# Mutational analysis of an antibody Fv designed against KorC

A protein surface that mixes charged and apolar groups poses a double problem: a binder must cover the apolar patches closely while offering partners to the charges it shields from water. The site on KorC, a bacterial transcriptional regulator, was of this kind, with arginine, lysine and glutamate set among small and apolar residues on helices and loops. All structures were predicted, and effects on binding were judged from those models, without measurement.

Target sequence: MEERAPYRVQRDEAYVRAENLLPYPAWVPPDASQVRGVMAKAGLEPRTLAEFVGVSRKEVNRWTTGQAVITYACWVILCQRAAVGYLDRWD

Starting Fv: VH: QVQLVQSGSELKKPGASVKVSCKASGYTFTDYSIHWVRQAPGQGLEWMGWINAYTGKTTYADDFKGRFVFSLDTSVSTAYLQISSLKAEDTAVYYCARESLDFPGFDYWGQGTLVTVSS VL: DIVMTQSPLSLPVTPGEPASISCKSSQSLKDKYGDDNALAWYLQKPGQSPQLLIYWASDRASGVPDRFSGSGSGTDFTLKISRVEAEDVGVYYCKQDYGSLAFGQGTKLEIK

The two are predicted to dock like this:
């Protein structure tokens, strides 16, 4: 009974936990180290992530240092780029 | 505690190859890009390009497309620079540097590796 | 490609006096989605690897004394040392991180 089903790349669970991939009402935001790890897997650095999701490079640096929480929409896009989780299972 | 330790100096003849190593410690190696920087004797710093330590994807500055190859061995947290068909103008100190994820800048540098190419 | 031009290339200073180094870029370094500029300053002391001094044009890196300050925006940037000390000798480089990375040609600071 895995309605919040394990995502397909959970063989690397040290990076991302199942609760980081839930729909927004139940979403647990990632910490800075998880953001950095998923960025690396996606082949993105702060400059290119900023371009990819349309935010300032300084805002991305706030996410990677833990000074700000990554927005849900940007996290979903980042995870999709990194092939992390089942992003089309919002319910 | 972050440290980048490079291999020792090399003396080579024109036409030979060299492989410089850059061993990282004190951080999660695959989270940070590694950049390579050249400094010819008495000259300034010259950015050569970078490698993504997770994917192995490389980007080379225009002047370094060809004989210069970046690679990794993630099992020993080590980045490599290989230069083939060495020329006298390749004589330089070669640095590895880690790009920060917190701001635009190289926050840690290797000690440099002198490669001397002479006939 | 973005060309970085530093001036002066040689800067003799008297200890205790201020110093100022200019760096100009051929294109704006201002972030497309923000107000910050992707410019850093490095110092290479004699016989050493470069070390980061300033990022975001004006933010001091950890452990850098407050006598170092950076300013500027767009294409024109300045590094200032309010009171030069003997340990400040070396070559100063600006570097842009906006496009493909590039260093300025360097400014050699010497005690006269």
């Amino acid at each position: 009974m895995e309605e919040r089903a394990p995502y397909r790349v959970q063989r690397d669970e040290a990076y991302v936990r199942a609760e980081n991939l839930l729909p927004y009402p139940a979403w647990v935001p990632p910490d800075a180290s998880q953001v950095r790890g998923v960025m690396a897997k996606a082949g993105l650095e702060p400059r290119t992530l900023a371009e990819f999701v349309g935010v300032s490079r300084k805002e991305v640096n706030r996410w990677t240092t833990g000074q700000a929480v990554i927005t849900y929409a940007c996290w979903v896009i980042l995870c999709q780029r990194a092939a992390v989780g089942y992003l089309d299972r919002w319910d | 505690q972050v440290q980048l330790v490079q291999s020792g100096s090399e003396l080579k003849k024109p036409g030979a190859s060299v492989k410089v190593s850059c061993k990282a410690s004190g951080y999660t190696f695959t989270d940070y890009s590694i950049h390579w920087v050249r400094q010819a004797p008495g000259q300034g710093l010259e950015w050569m390009g970078w490698i993504n330590a997770y994917t192995g994807k490389t980007t080379y500055a225009d002047d370094f497309k060809g004989r210069f190859v970046f690679s990794l061995d993630t099992s020993v947290s080590t980045a490599y620079l290989q230069i083939s068909s060495l020329k006298a103008e390749d004589t330089a100190v070669y640095y590895c540097a880690r790009e920060s994820l917190d701001f635009p800048g190289f926050d840690y540098w290797g000690q440099g590796t002198l490669v001397t190419v002479s006939s | 490609d973005i060309v970085m031009t530093q001036s002066p290339l040689s800067l003799p200073v008297t200890p205790g006096e201020p110093a100022s180094i200019s760096c100009k870029s051929s294109q704006s370094l201002k972030d497309k989605y923000g107000d910050d500029n992707a410019l850093a300053w490095y110092l290479q002391k004699p016989g050493q690897s470069p070390q980061l001094l300033i990022y975001w044009a004006s933010d001091r890196a950890s452990g850098v004394p407050d006598r170092f300050s950076g300013s500027g925006s767009g294409t024109d940037f300045t590094l200032k040392i309010s009171r030069v000390e003997a340990e400040d000798v070396g070559v100063y480089y600006c570097k842009q991180d906006y496009g493909s990375l590039a260093f300025g040609q360097g400014t050699k600071l010497e005690i006269k």

Residues were numbered sequentially along each chain, without an antibody numbering scheme. Each variant was built on, and compared with, the best design to that point, called the current lead.

## Heavy-chain Phe32, light-chain Ile36 and Tyr38

Introduced together, phenylalanine in place of heavy-chain Tyr32, isoleucine in place of light-chain Asp36 and tyrosine in place of light-chain Ala38 severely compromised predicted affinity. No reliable complex emerged. Asp36, in CDR-L1, had formed a salt bridge with target Lys58, which isoleucine cannot do. Tyr32 and Ala38 had only grazed target Arg36 and Arg57, respectively, although tyrosine may have been too bulky for position 38.

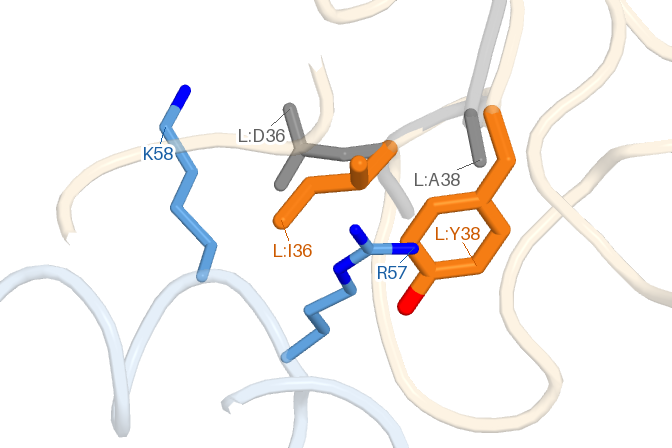
Light-chain Ile36 and Tyr38 overlaid on the earlier pose near target Arg57 and Lys58, with old side chains gray, new ones orange and target residues blue. Dashes in these pictures mark polar contacts in a single prediction; the text follows the consensus of the predictions, so the two can differ.

## Heavy-chain Ser101 and Thr102, light-chain Ser56

The variant with serine in place of heavy-chain Leu101, threonine in place of heavy-chain Asp102 and serine in place of light-chain Trp56 sharply reduced predicted binding. Its placement was uncertain. In CDR-H3, Leu101 had rested against target Arg36 and Pro46, and Asp102 against Thr65, while Trp56 of CDR-L2 had covered target Arg57 and Lys58. The small serines probably surrendered too much apolar surface.

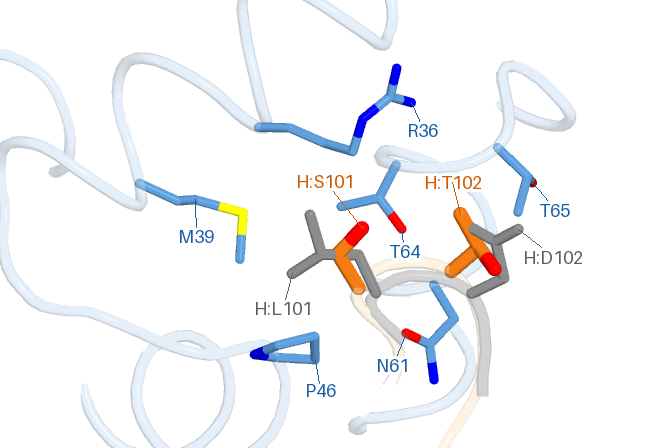
Heavy-chain Ser101 and Thr102 with target Arg36, Pro46 and Thr65.

## Heavy-chain Ile31 and Pro33

The prediction for isoleucine in place of heavy-chain Asp31 and proline in place of heavy-chain Ser33 was essentially no change in binding. Isoleucine settled against target Arg36 and Gly37, which aspartate had merely brushed, and neither residue at position 33 held a steady contact. These CDR-H1 mutations were not retained.

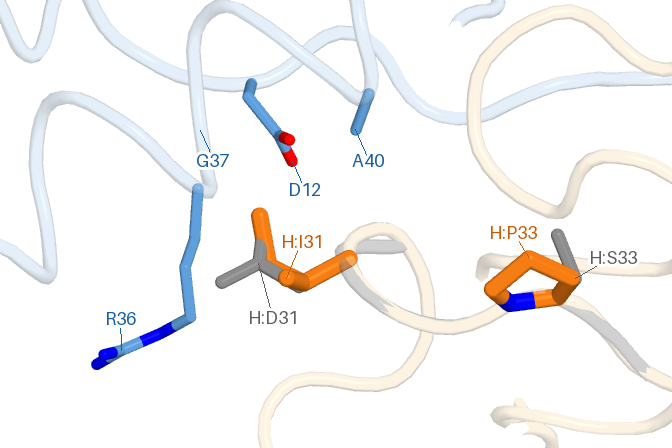
Heavy-chain Ile31 and Pro33 near target Arg36 and Gly37, with the old binder overlaid on the new pose.

## Heavy-chain Trp101 and Lys104

With tryptophan in place of heavy-chain Leu101 and lysine in place of heavy-chain Pro104, predicted affinity was greatly compromised. The complex could not be modelled with confidence. Tryptophan may have overfilled the space beside target Arg36 and Pro46, or lysine may have been repelled by target Arg57, against which the proline had lain.

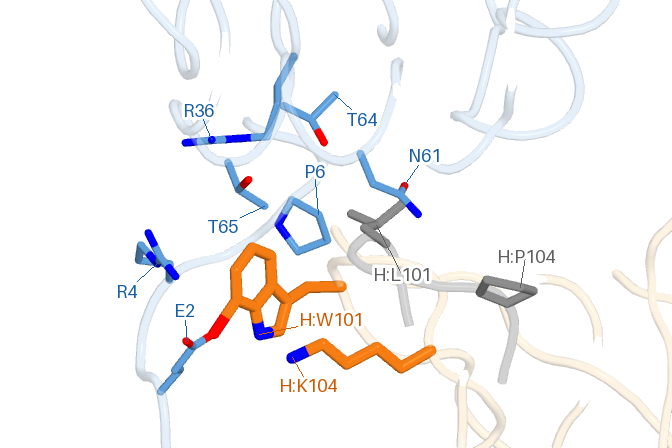
Heavy-chain Trp101 and Lys104 with target Arg36, Asn61 and Thr64.

## Heavy-chain Glu31, light-chain Phe33 and Leu38

The variant with glutamate in place of heavy-chain Asp31, phenylalanine in place of light-chain Tyr33 and leucine in place of light-chain Ala38 improved predicted binding. Glutamate, one methylene longer than aspartate, formed a salt bridge with target Arg36. Leu38 lay against target Arg57, which alanine had scarcely reached, and Phe33 preserved the contact with the target loop from Gly54 to Ser56.

Elsewhere, heavy-chain Asn52 gained a hydrogen bond to target Glu45, and heavy-chain Pro104 left target Arg57. Better reach toward the arginines was a plausible explanation, though no mutation was isolated. This variant became the current lead.

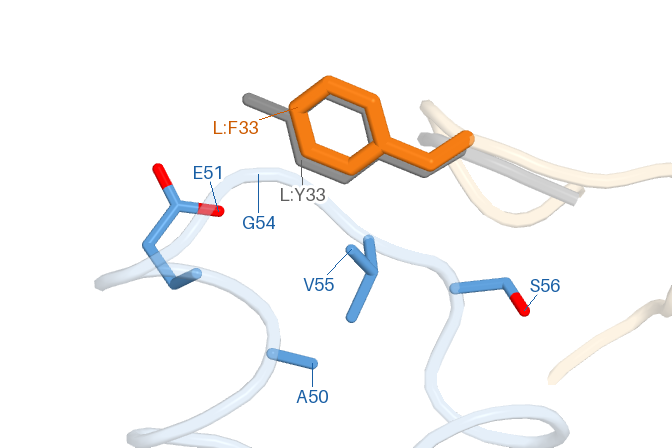
Light-chain Phe33 in place of tyrosine, beside target Gly54, Val55 and Ser56.

## Heavy-chain Arg99, light-chain Phe31 and Ser97

The prediction for arginine in place of heavy-chain Glu99, phenylalanine in place of light-chain Asp31 and serine in place of light-chain Asp97 was a large loss of binding. No dependable pose was found. Asp97, in CDR-L3, had formed salt bridges with target Arg47 and Arg57, Asp31 had hydrogen-bonded to the Arg57 backbone, and Glu99 had grazed Arg47. Removing these acids while adding arginine probably set the binder at odds with this basic patch.

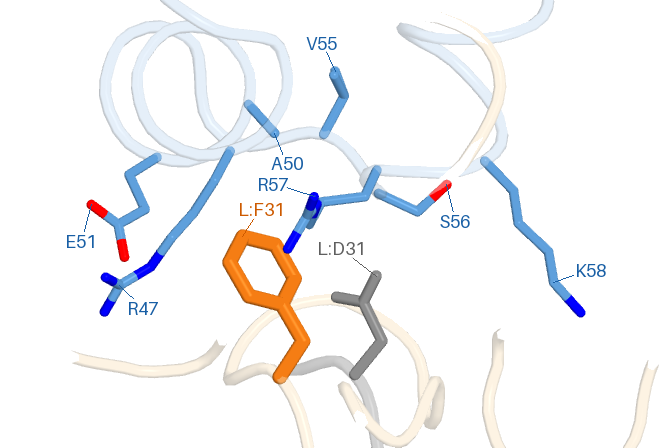
Light-chain Phe31 near target Ser56, Arg57 and Lys58.

## Heavy-chain His102 and light-chain Tyr36

Introduced together, histidine in place of heavy-chain Asp102 and tyrosine in place of light-chain Asp36 strongly compromised predicted affinity. The Fv had no credible placement. Asp102 had touched target Thr65, and Asp36 had paired with target Lys58. Losing that charge pair was again a likely factor, although histidine could not be excluded.

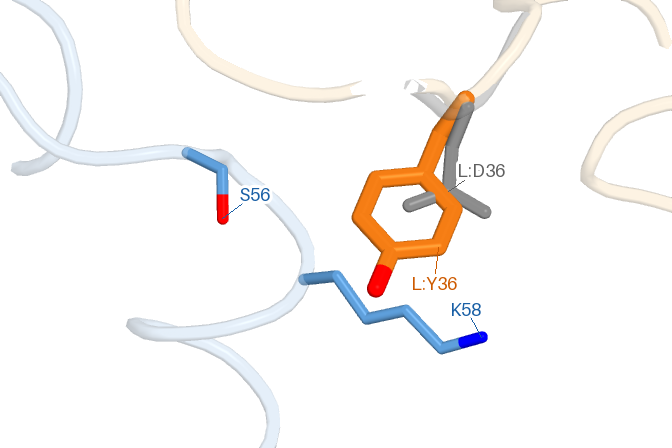
Light-chain Tyr36 near target Ser56 and Lys58.

## Heavy-chain Phe28, Pro31 and Phe102

The heavy-chain variant with phenylalanine in place of Thr28, proline in place of Glu31 and phenylalanine in place of Asp102 reduced predicted binding. Phe102 extended the contact with target Thr65 to Arg36 and Thr64, while position 28 stayed off the interface. Pro31 only skimmed target Ala40, and the added aromatic surface apparently did not repay the lost salt bridge with Arg36.

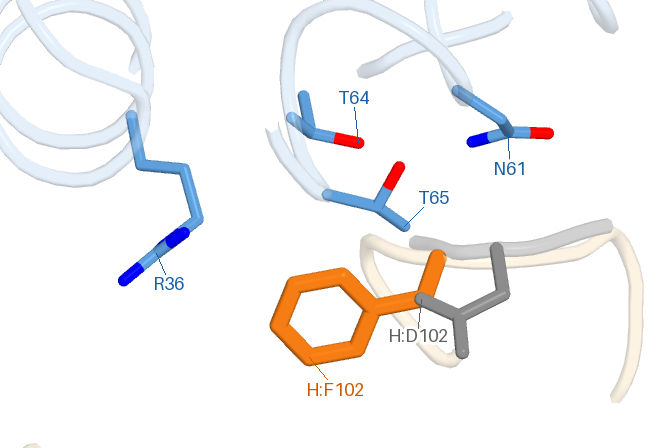
Heavy-chain Phe102 with target Arg36, Thr64 and Thr65.

## Heavy-chain Ile55, light-chain Leu33 and Gln56

The prediction for isoleucine in place of heavy-chain Thr55, leucine in place of light-chain Phe33 and glutamine in place of light-chain Trp56 was a steep loss of binding. Ile55 firmed up a faint contact with target Gly43, and Leu33 still covered target Gly54 to Ser56. Gln56, however, lost touch with target Arg57 and Lys58, and light-chain Asp97 lost its salt bridge with Arg57. The broad indole ring may therefore have helped to position that arginine.

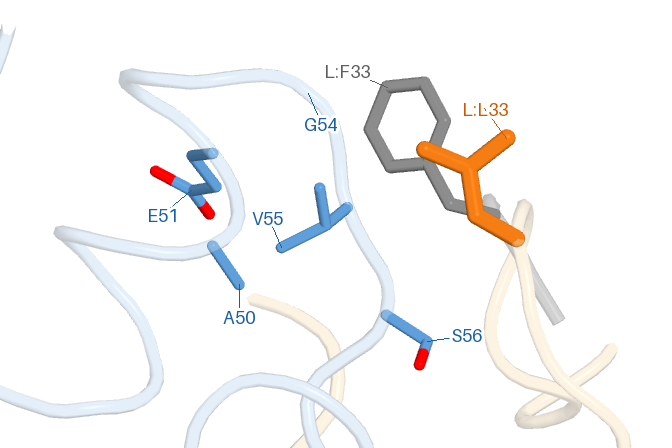
Light-chain Leu33 beside target Gly54, Val55 and Ser56.

## Heavy-chain Phe54, light-chain Gly31 and Leu36

With phenylalanine in place of heavy-chain Tyr54, glycine in place of light-chain Asp31 and leucine in place of light-chain Asp36, predicted affinity was badly compromised. The pose was again unresolved. Phenylalanine retained the ring that had met target Ala40 and Lys41, so the likelier cause was removal of the carboxylates serving the target Arg57 backbone and Lys58.

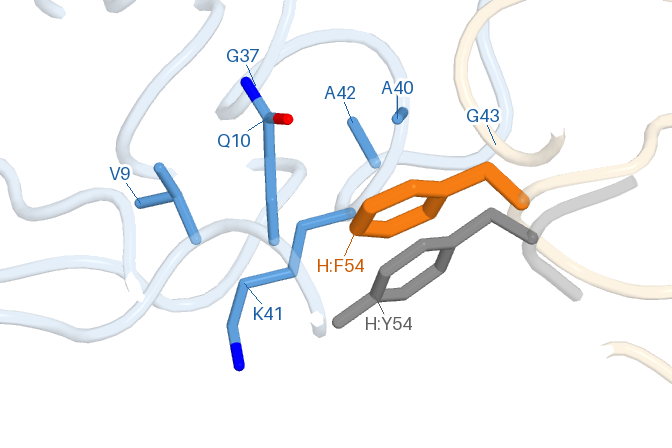
Heavy-chain Phe54 overlaid on the earlier pose near target Ala40 and Lys41.

## Heavy-chain Tyr33 and Leu102, light-chain Glu36

The variant with tyrosine in place of heavy-chain Ser33, leucine in place of heavy-chain Asp102 and glutamate in place of light-chain Asp36 lowered predicted binding. Glu36 kept the salt bridge with target Lys58, Leu102 still met target Thr65, and Tyr33 preserved a hydrogen bond to target Glu45 while reaching Pro46.

The Fv shifted, however, perhaps to accommodate the larger side chains. Although heavy-chain Thr55 settled onto target Ala40, heavy-chain Tyr54 left target Lys41, and heavy-chain Leu101 left target Arg36 and Pro46.

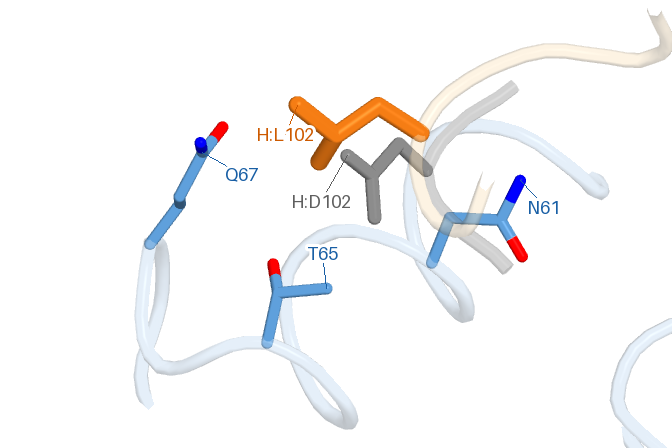
Heavy-chain Leu102 near target Asn61, Thr65 and Gln67.

## Heavy-chain Gln99 and Phe101

The prediction for glutamine in place of heavy-chain Glu99 and phenylalanine in place of heavy-chain Leu101 was a gain in binding. Phe101 kept leucine's contacts with target Arg36 and Pro46 and its backbone hydrogen bonds to Asn61 and Thr64, and now also pressed against Met39 and Thr64. Gln99 lightly touched target Glu45, whereas glutamate had brushed Arg47.

Heavy-chain His35 gained a hydrogen bond to target Glu45, and heavy-chain Asn52 moved its bond from Glu45 to the target Ala40 backbone. Fuller apolar packing and less negative charge near Glu45 may both have helped. This variant became the current lead.

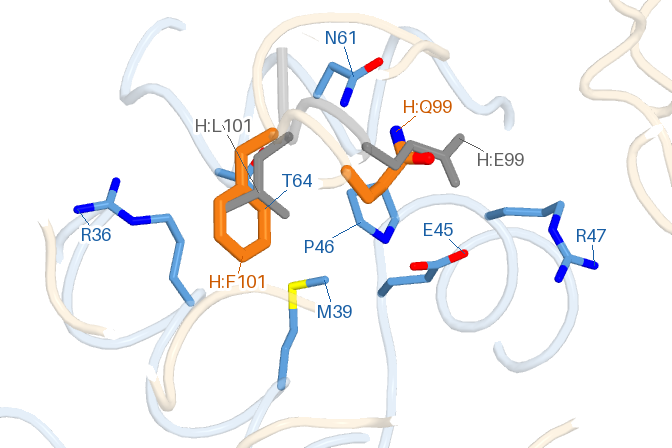
Heavy-chain Phe101 and Gln99 with target Arg36, Met39, Glu45 and Pro46.

## Heavy-chain Asp101 and His102

Introduced together, aspartate in place of heavy-chain Phe101 and histidine in place of heavy-chain Asp102 severely compromised predicted affinity. Asp101 kept the backbone hydrogen bonds and formed a salt bridge with target Arg36, and His102 still met target Thr65. The ring's packing was gone, however, suggesting that a charge pair could not replace apolar burial beside target Met39 and Pro46.

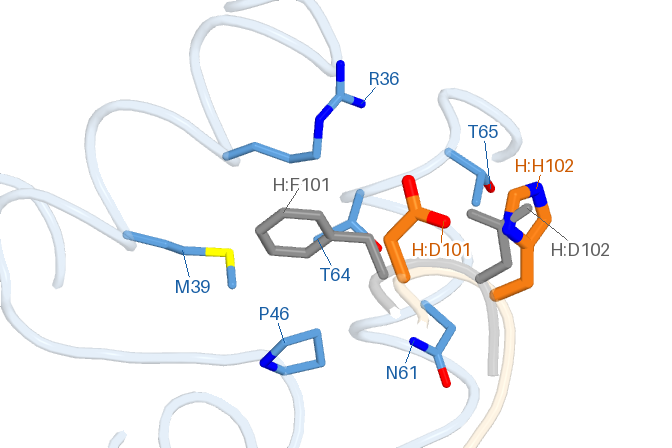
Heavy-chain Asp101 and His102 with target Arg36, Met39, Pro46 and Thr65.

## Heavy-chain Ser30 and Pro101, light-chain Pro99

The variant with serine in place of heavy-chain Thr30, proline in place of heavy-chain Phe101 and proline in place of light-chain Gly99 greatly reduced predicted binding. Ser30 and Pro99 remained marginal, near target Ala40 and Arg47, respectively. Pro101, short and lacking a backbone NH, was the probable cause: it lost the ring's packing and the bond to target Asn61, keeping only that to Thr64. Heavy-chain Asn52 also left target Gly43.

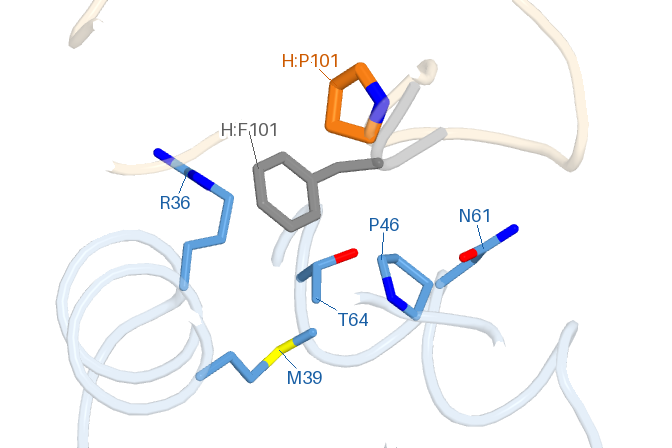
Heavy-chain Pro101 with target Met39, Pro46, Asn61 and Thr64.

## Light-chain Tyr33 and Ala98

The prediction for tyrosine in place of light-chain Phe33 and alanine in place of light-chain Tyr98 was little change in binding. The restored Tyr33 covered the same target loop, Gly54 to Ser56, so its hydroxyl seemed to matter little. Ala98 gave up only a glancing contact with target Arg47, and heavy-chain Ser33 moved against target Glu45. The current lead was kept.

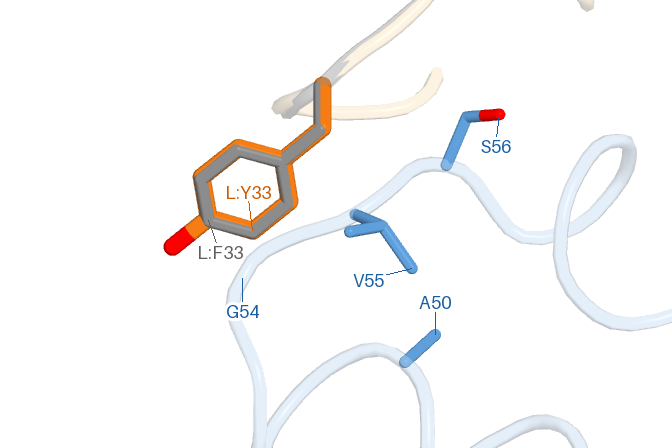
Light-chain Tyr33 in place of phenylalanine, beside target Gly54, Val55 and Ser56.

## Heavy-chain Asn30, Leu31 and Lys99

With asparagine in place of Thr30, leucine in place of Glu31 and lysine in place of Gln99, all heavy-chain mutations, predicted affinity was compromised. Asn30 remained peripheral, and Leu31 forfeited the salt bridge with target Arg36. Lys99 reached target Glu45 but brought positive charge close to Arg57. These electrostatic costs apparently outweighed a new hydrogen bond from heavy-chain Tyr54 to the target Asp12 backbone.

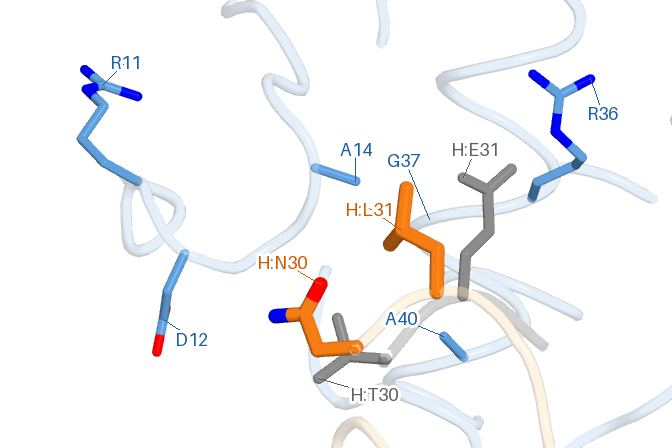
Heavy-chain Leu31 and Asn30 near target Asp12, Arg36 and Ala40.

## The selected design and the requirements of the site

The best design carried heavy-chain Glu31, Gln99 and Phe101 with light-chain Phe33 and Leu38. Its interface was modelled with confidence, and its predicted binding was far better than that of the starting Fv.

Final Fv: VH: QVQLVQSGSELKKPGASVKVSCKASGYTFTEYSIHWVRQAPGQGLEWMGWINAYTGKTTYADDFKGRFVFSLDTSVSTAYLQISSLKAEDTAVYYCARQSFDFPGFDYWGQGTLVTVSS VL: DIVMTQSPLSLPVTPGEPASISCKSSQSLKDKFGDDNLLAWYLQKPGQSPQLLIYWASDRASGVPDRFSGSGSGTDFTLKISRVEAEDVGVYYCKQDYGSLAFGQGTKLEIK

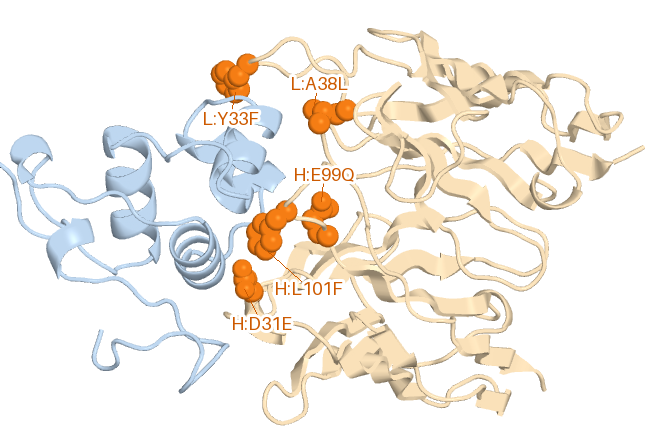
The final complex, with the target pale blue, the binder pale orange and side chains differing from the start as orange spheres.

Because mutations were always combined, preferences at single positions remained inferences. On the heavy-chain side, the predictions favored phenylalanine at position 101, filling the space among target Arg36, Met39, Pro46 and Thr64 while its backbone bonded to Asn61 and Thr64. They also favored heavy-chain Glu31 opposite target Arg36, neutral Gln99 near target Glu45, and heavy-chain Ser33 and His35 as hydrogen-bond partners for that glutamate.

On the light-chain side, the predictions favored aspartates at positions 31, 36 and 97, together with Trp56 and Leu38, around target Arg57 and Lys58. Either phenylalanine or tyrosine at light-chain position 33 suited the adjacent target loop.

The predictions argued against removing those light-chain acids or Trp56, placing positive charge near target Arg57, and putting a small, charged or possibly oversized residue at heavy-chain position 101. No variant that replaced heavy-chain Asp102 fared well either, although its contact with target Thr65 did not explain why.